User: A phenylalanine on one of the target's helices lies where two helices of my 85-residue minibinder meet it. The target is an RXLR effector family protein from Phytophthora infestans.

Target sequence: MLAWESYLSVFNKAHRGKETTLIETLTNQFTTLGTVKLLQEGRKSAPTKKIAEELQLAQFARWYYVGKSEEDLVAMLKLPKHSWREYPNAAVIHAYNKFYNAAE

Starting binder: MKSDFEFLVEVLKEVLDDLKNKPFPRKELESLEKFIIIIEENLDEAEEALDEEDDDEYAKEERADIKKLRDIADKVKEVIKKLLN

The two are predicted to dock like this:
């Protein structure tokens, strides 16, 4: 599907032939936690929803490639080990778990 | 891309254009305001890190990139605040 092509086409014009990804660049600048917060908020409004979803999927793919577990995400988001499901940021962990199960 | 912030500048320019041309539900306006605040918080942290280093040519270029993103973020936030009031 073409979910990310409109934004990626603008970025690719500037970075043709490079392997740098937007999500790696954003994470280096805003940290992992800052990036998660930004993308979760971006999913809530029409003008930012599509790019936020695309970048979040890229973030999940990177985490999956390096082998991040659910426990790793709980720690990275600074959530309590035994009650993290009660927090708003739990939504991103649930989304990653869904991504993880589909990728296996 | 020259800096990490250029894509966010383009995103915010599109947001600003949409805000001027379309109605938005109040909840989306509130979420967009939070989105801008998160950007501003990350820029504050980046600028604090630069304040701890020598102000060479690289640091001056990074400050200019931060200012560019902060300027568009301010414009978007002002429009959102008017629409929420």
């Amino acid at each position: 599907m073409l979910a990310w092509e409109s934004y990626l086409s603008v970025f690719n014009k500037a970075h043709r032939g490079k392997e740098t990804t937007l999500i790696e660049t954003l994470t280096n600048q805003f940290t992992t936690l800052g990036t998660v917060k930004l993308l979760q908020e971006g999913r809530k409004s029409a003008p930012t929803k599509k790019i936020a979803e695309e970048l979040q999927l890229a973030q999940f793919a990177r985490w999956y490639y390096v082998g991040k577990s659910e426990e790793d995400l709980v720690a990275m988001l600074k959530l309590p080990k035994h009650s993290w499901r009660e927090y708003p940021n739990a939504a991103v962990i649930h989304a990653y778990n869904k991504f993880y199960n589909a990728a296996e | 891309m020259k800096s990490d912030f250029e894509f966010l500048v383009e995103v915010l320019k599109e947001v600003l254009d949409d805000l001027k041309n379309k109605p938005f539900p109040r909840k989306e306006l509130e979420s967009l305001e939070k989105f801008i605040i998160i950007i501003e918080e990350n820029l504050d942290e980046a600028e604090e890190a630069l304040d701890e280093e020598d102000d060479d040519e690289y640091a001056k270029e990074e400050r200019a990139d931060i200012k560019k993103l902060r300027d568009i973020a301010d414009k978007v936030k002002e429009v959102i605040k008017k629409l929420l009031n």

How do they fit together?

Advisor: That residue, the target's F30, touches binder F5, L8 and N42. The binder's first helix also reaches target L22, L26 and L55, while its second runs along target K37, L38 and E41 to the loop from S45 to T48. Every structure and outcome here is computed, and none comes from a binding measurement. Each round changes the binder and compares the result with the running best.

User: What does N42V do?

Advisor: It is predicted to weaken binding sharply. Binder N42 rests against target F30, and with valine the complex has no reliable placement. A branched, nonpolar side chain may fit this spot less well than an amide, though that contact hardly explains so large a loss.

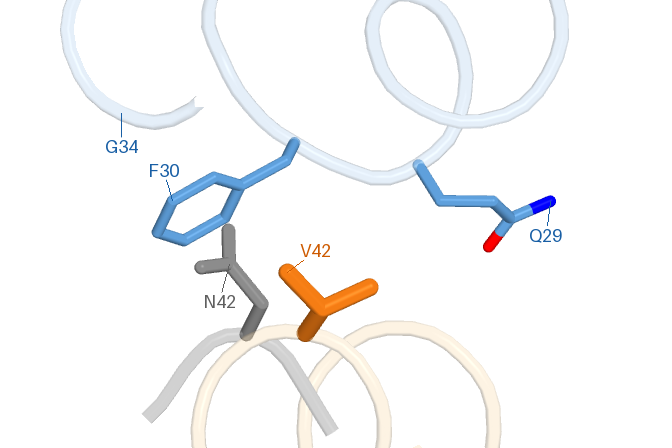
N42V is shown near target Q29, F30 and G34, with the old side chain gray, the new one orange and target residues blue. Throughout, dashed lines are the polar contacts of just the one model drawn; the discussion ignores those that don't recur across predictions.

User: What about F24L, E28L and N42D together?

Advisor: The variant ranks far lower. Binder F24 normally touches target P47, E28 hydrogen-bonds to target S45 and the A46 backbone, and N42 meets target F30. The changes remove a ring and a carboxylate at the loop and put a charge beside the target's phenylalanine. The docking becomes uncertain, and any of them could be responsible.

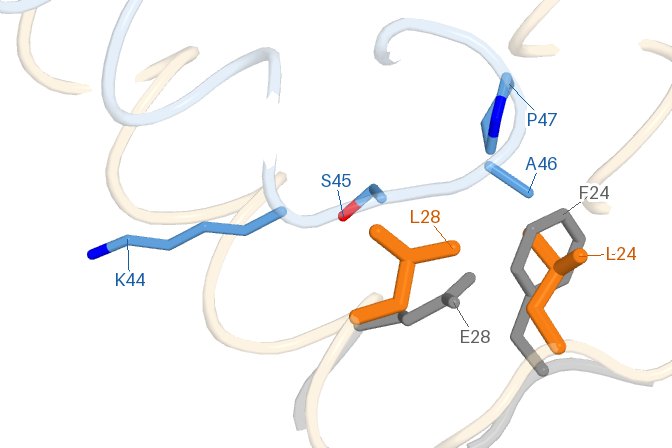
F24L and E28L are laid onto the earlier pose beside target S45, A46 and P47.

User: And D4F, F5S and F7D?

Advisor: Predicted affinity is much lower. In the starting design, binder D4 touches target T25, F5 lies against target Q29 and F30, and F7 sits among target L22, L26 and L55. No dependable arrangement survives. Putting aspartate among leucines is plausibly costly, but its effect is not isolated.

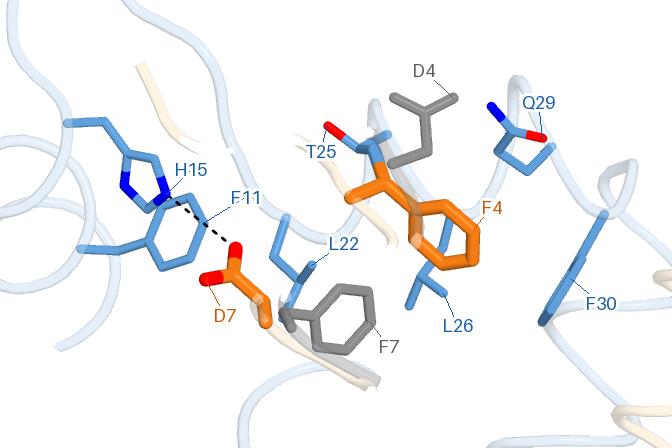
D4F and F7D appear with target L22, T25, L26 and F30.

User: How does I38V fare?

Advisor: It scores far below the starting design. Binder I38 fits against target K37, L38 and E41, and the valine variant cannot be placed with confidence. Valine is just one carbon smaller, which suggests that reach matters here.

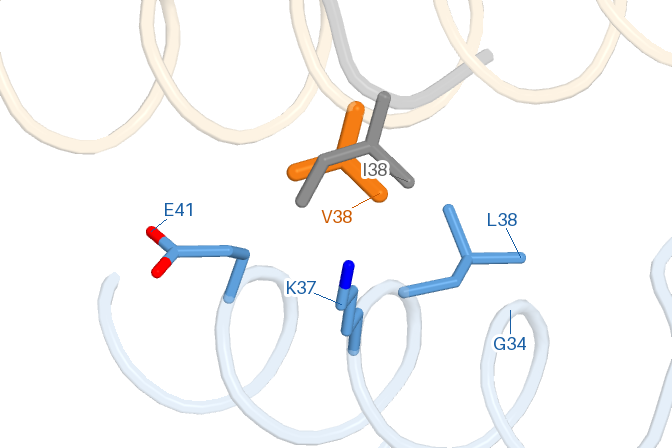
I38V is drawn with target K37, L38 and E41.

User: What happens with E28D and F35L?

Advisor: The pair is greatly inferior by the score. Binder E28 anchors the target loop, while F35 spreads across target L38, E41, G42 and T48. Both replacements keep the general chemistry but are smaller, and the binding mode is left unresolved. Either may fall short of its partners.

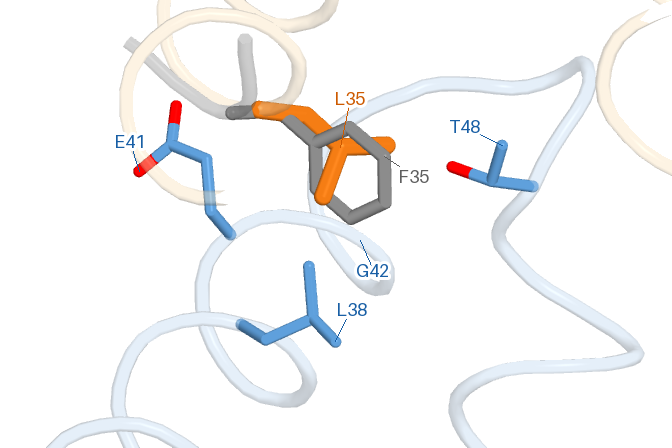
F35L is shown beside target L38, E41, G42 and T48.

User: What of V15A with P23T?

Advisor: This variant ranks higher and becomes the running best. Binder V15 grazes target P47 and T48, whereas alanine brushes only P47. Position 23 has no lasting target contact with either residue.

Elsewhere, binder D18 gains target P47, F24 gains target A46, and L8 gains target L26. Binder F5 loses target F30, L32 loses target S45, and S31 loses its bond to the target's E41 backbone. A smaller side chain or a freer binder loop may let the surfaces settle differently, but neither change can be credited alone.

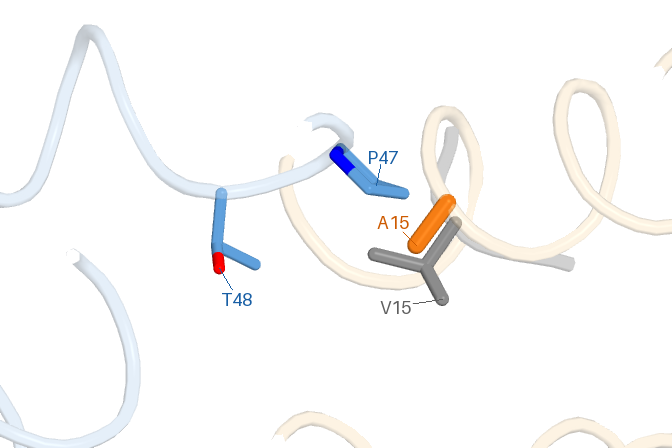
V15A is drawn next to target P47 and T48.

User: With those kept, what do E28H and E62S do?

Advisor: They are predicted to weaken binding greatly. Binder E28 holds the target loop at S45 and A46, while E62 by now only skims target Q29. The model finds no trustworthy fit for the variant. Losing the loop anchor seems the likelier cause, since E62 has so little contact.

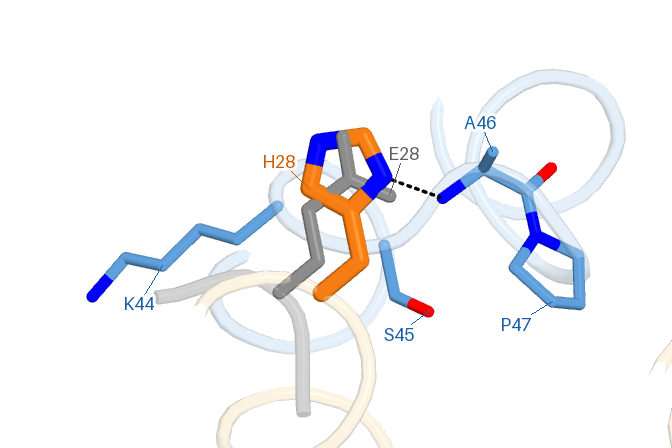
E28H appears beside target K44, S45, A46 and P47.

User: How about D4Y and I39V?

Advisor: That combination scores well below the running best, by a large margin. Binder D4 lies against target T25 and Q29, and I39 against target F30 and L38. With the changes, the binder's position is in doubt. Tyrosine might crowd a polar edge, or valine might leave a gap in the nonpolar contact.

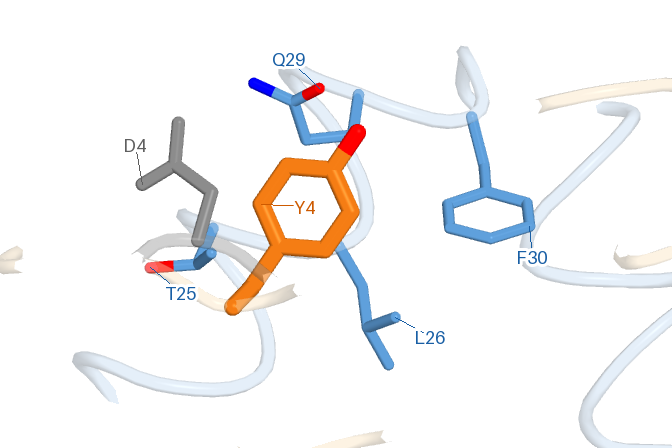
D4Y is laid onto the earlier pose near target T25 and Q29.

User: What comes of K27S, A49R and L50Y?

Advisor: Predicted affinity is higher, and all three are carried forward. None of the old residues has a steady target contact, and neither does S27. Binder R49, however, hydrogen-bonds to the backbone of target Q29, and Y50 also bonds to that glutamine. These longer polar side chains plausibly reach partners that alanine and leucine cannot, though their shares are unknown.

Binder N42 also gains a bond to the target's G34 backbone, and F5 regains target F30. The contacts of binder L8, D18 and I39 with target L26, P47 and F30, respectively, drop away.

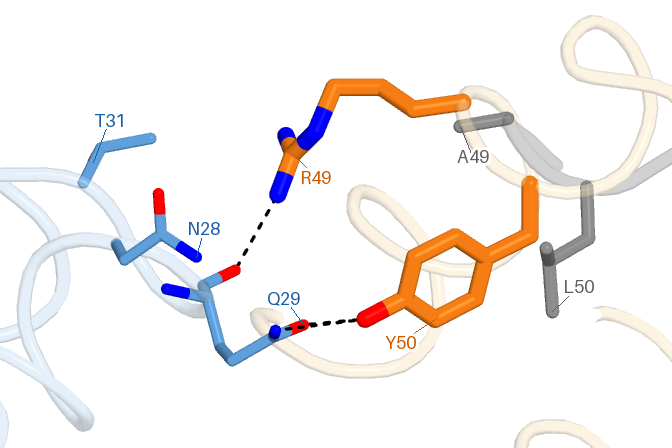
A49R and L50Y are shown near target N28, Q29 and T31, with the old binder laid onto the new pose.

User: And F7W with N42P?

Advisor: The result ranks far lower. Binder F7 sits against target Y7, L22 and L26, and N42 touches target F30 while bonding to the G34 backbone. The variant has no credible docking. Proline cannot make that side-chain bond and tends to disrupt helices, while tryptophan may be too bulky for the phenylalanine's place.

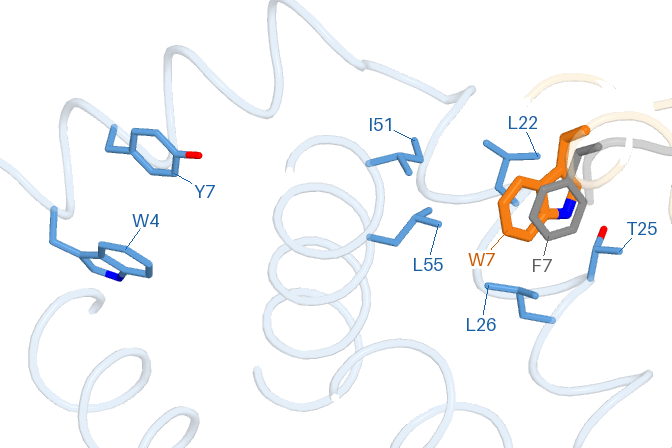
F7W is drawn among target Y7, L22, L26, I51 and L55.

User: What do F5Y, F7H and L43V give?

Advisor: They are inferior by the score. The binder shifts, with Y5 touching target T25 in place of Q29 and F30, and H7 touching target I51 in place of Y7, L22 and L26. Binder V43 keeps leucine's contact with target F30.

New contacts include a hydrogen bond from binder D4 to target T25, but L8 loses target F30, and both S31 and I38 lose target E41. The more polar rings may suit this greasy surface less well, although the valine could contribute too.

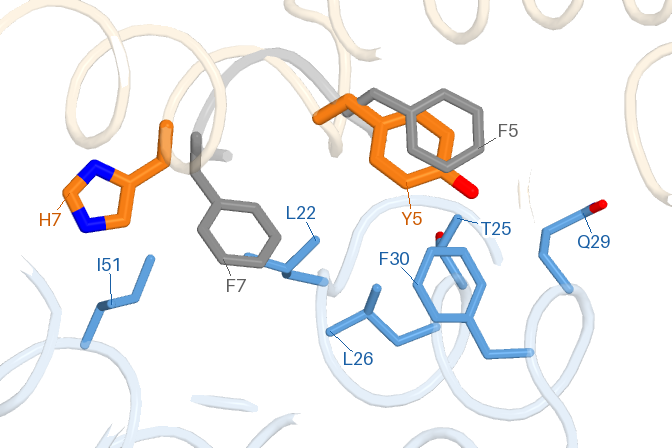
F5Y and F7H appear with target L22, T25, F30 and I51, with the old binder laid onto the new pose.

User: What about F35I and I38Y?

Advisor: Predicted affinity is far lower. Binder F35 and I38 together cover target L38 and E41, with F35 extending to target G42 and T48. Exchanging the places of the ring and the branched side chain leaves no well-defined complex. Shape probably matters here as well as hydrophobicity.

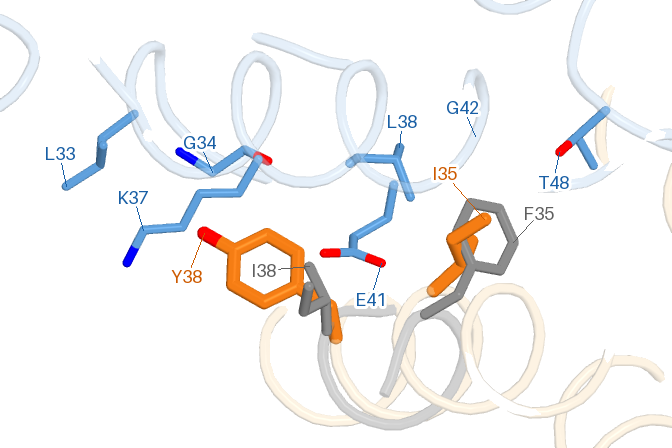
F35I and I38Y are shown against target K37, L38, E41 and G42.

User: How do A15G and F35L turn out?

Advisor: Together they score far below the running best. Binder A15 only brushes target P47, whereas F35 makes the broad contact around target G42. Again the placement is unreliable. A glycine has no side chain, so it may leave room for a flat ring that leucine cannot fill. The new glycine in the binder could also loosen its first helix.

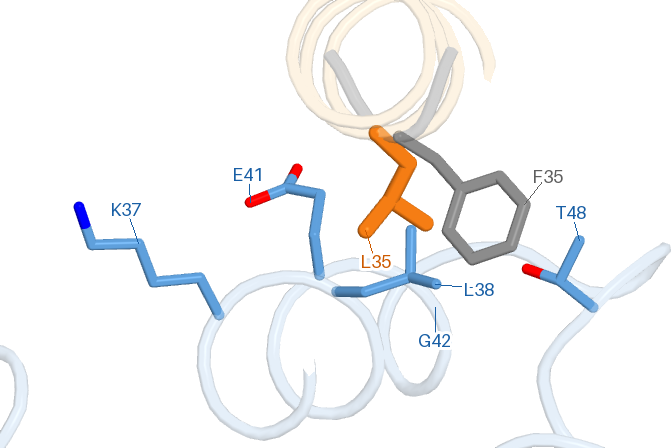
F35L is laid onto the earlier pose beside target L38, E41, G42 and T48.

User: And V11M, E14G and E28Q?

Advisor: This set is predicted to weaken binding a great deal. Binder V11 touches target W4 and I51, E14 grazes target A3, and E28 bonds to the target loop. No convincing arrangement remains. Glutamine keeps glutamate's length without its charge, but methionine's bulk or another helix glycine could equally be at fault.

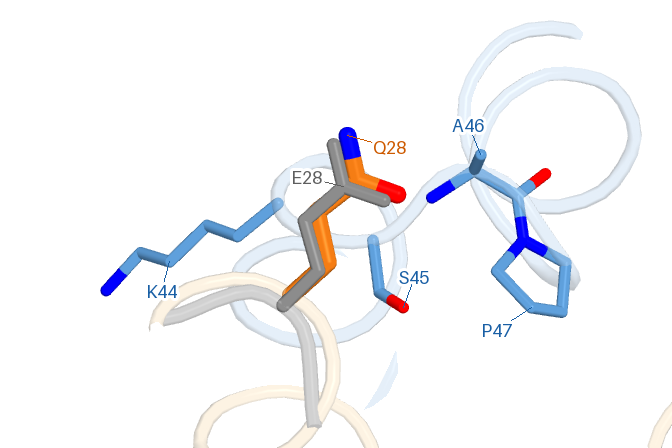
E28Q is laid onto the earlier pose near target S45, A46 and P47.

User: What is the effect of M1E, E28I and S31E?

Advisor: The variant is far inferior by the score. Binder M1 has only a glancing contact with target H15, but E28 bonds to the loop, and S31 bonds to target E41 while touching target K44. The docking is unresolved. Isoleucine cannot reproduce the carboxylate's bonding, and a glutamate at 31 may repel the target's E41.

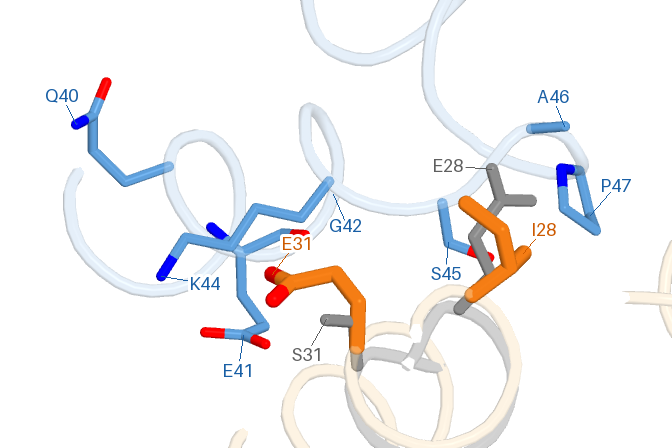
E28I and S31E are laid onto the earlier pose beside target E41, K44, S45 and A46.

User: What does A46V do?

Advisor: It is predicted to strengthen binding and joins the running best. The binder's alanine only skims target Q29, while valine rests against target F30. Its extra methyl groups probably fill space beside the ring, and this time the gain belongs to a single change. Binder F7 also trades target L26 for I51.

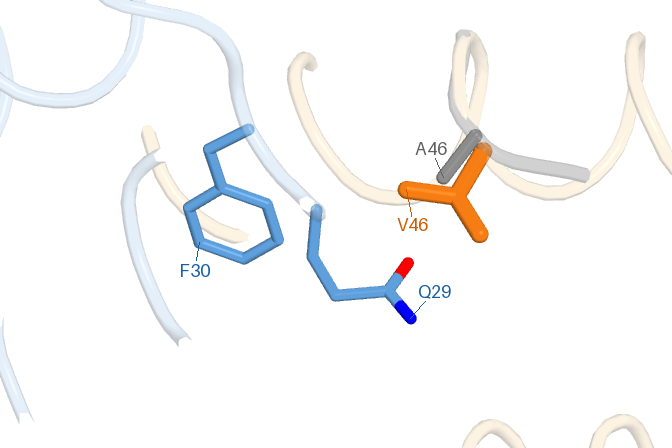
A46V is drawn with target Q29 and F30.

User: How about F5N, E28W and V46L?

Advisor: That design ranks much lower. Binder F5 and V46 both meet target F30, and E28 bonds to the backbone of target A46. With all three replaced, the model cannot settle on a fit. Both ends of the interface are altered, so this does not show whether leucine alone would be tolerated at 46.

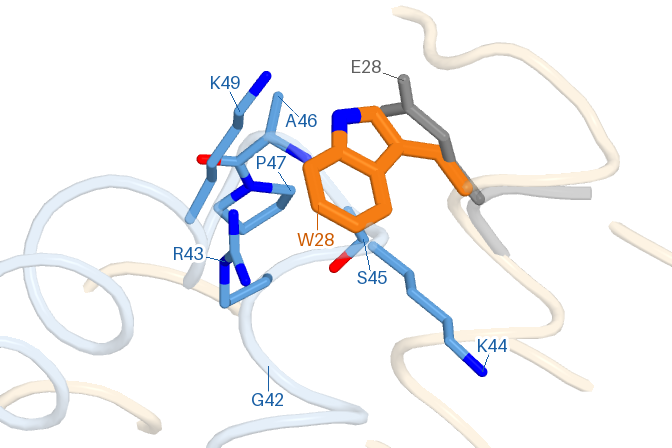
E28W is laid onto the earlier pose near target K44, S45, A46 and P47.

User: And E62Q with E78S?

Advisor: It scores about level with the running best, which stays in place. Binder position 62 grazes target Q29 as either residue, and position 78 makes no persistent contact. Binder L8 picks up target L26 without a clear benefit. These positions appear peripheral to binding.

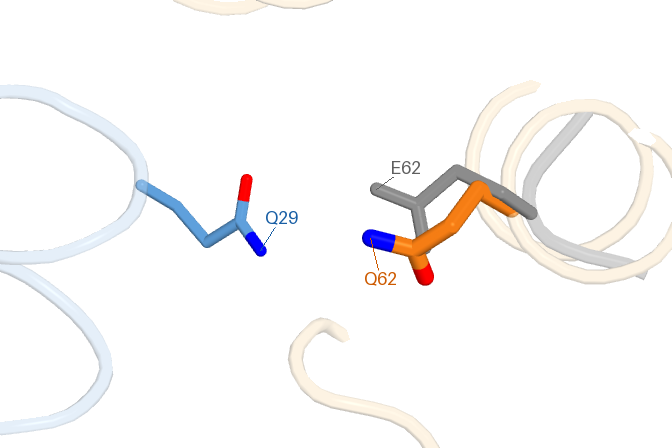
E62Q is shown next to target Q29.

User: What does I38V do in this background?

Advisor: It ranks lower, though less drastically than in the starting design. Binder V38 keeps target K37 and L38 but no longer reaches E41, and binder S31 loses its hydrogen bond to that glutamate. This again points to isoleucine's reach. The contacts added since may help hold the complex in place.

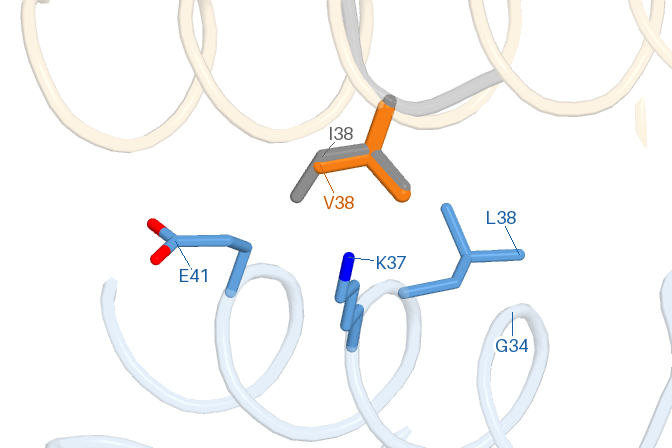
I38V appears beside target G34, K37, L38 and E41.

User: Which design is best overall, and what does this target want?

Advisor: The best carries V15A, P23T, K27S, A46V, A49R and L50Y. It scores far above the start, and its interface is predicted with confidence.

Final binder: MKSDFEFLVEVLKEALDDLKNKTFPRSELESLEKFIIIIEENLDEVEERYDEEDDDEYAKEERADIKKLRDIADKVKEVIKKLLN

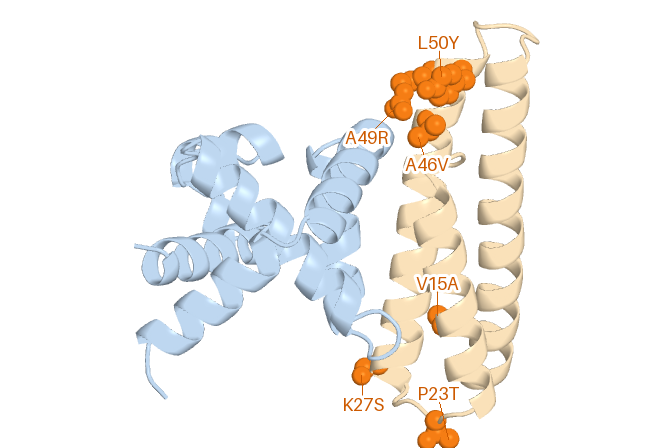
The whole final complex shows the target in pale blue and the binder in pale orange, with side chains that differ from the start as orange spheres.

The predictions favor a nonpolar cover for target F30, supplied by binder F5, L8, L43 and V46, with N42 alongside bonding to the target's G34 backbone. They favor phenylalanine at binder 7, against target L22, I51 and L55, and at 35, over target G42. Isoleucines at binder 38 and 39 complete the contact with target L38.

Around that core, they favor polar side chains that reach a partner: binder E28 to the target's A46 backbone, S31 to target E41, and D4 and R49 to target Q29. Binder D18 and F24 meet target P47. Y50 belongs to the best design, but its bond to target Q29 is not among the final contacts.

The clearest changes to avoid are valine at binder 38 or 42, each unfavorable alone. Every variant replacing binder F5, F7, E28 or F35 also ranks lower, although always with other changes present. The predictions therefore favor keeping those residues and adding modest contacts beside target Q29 and F30.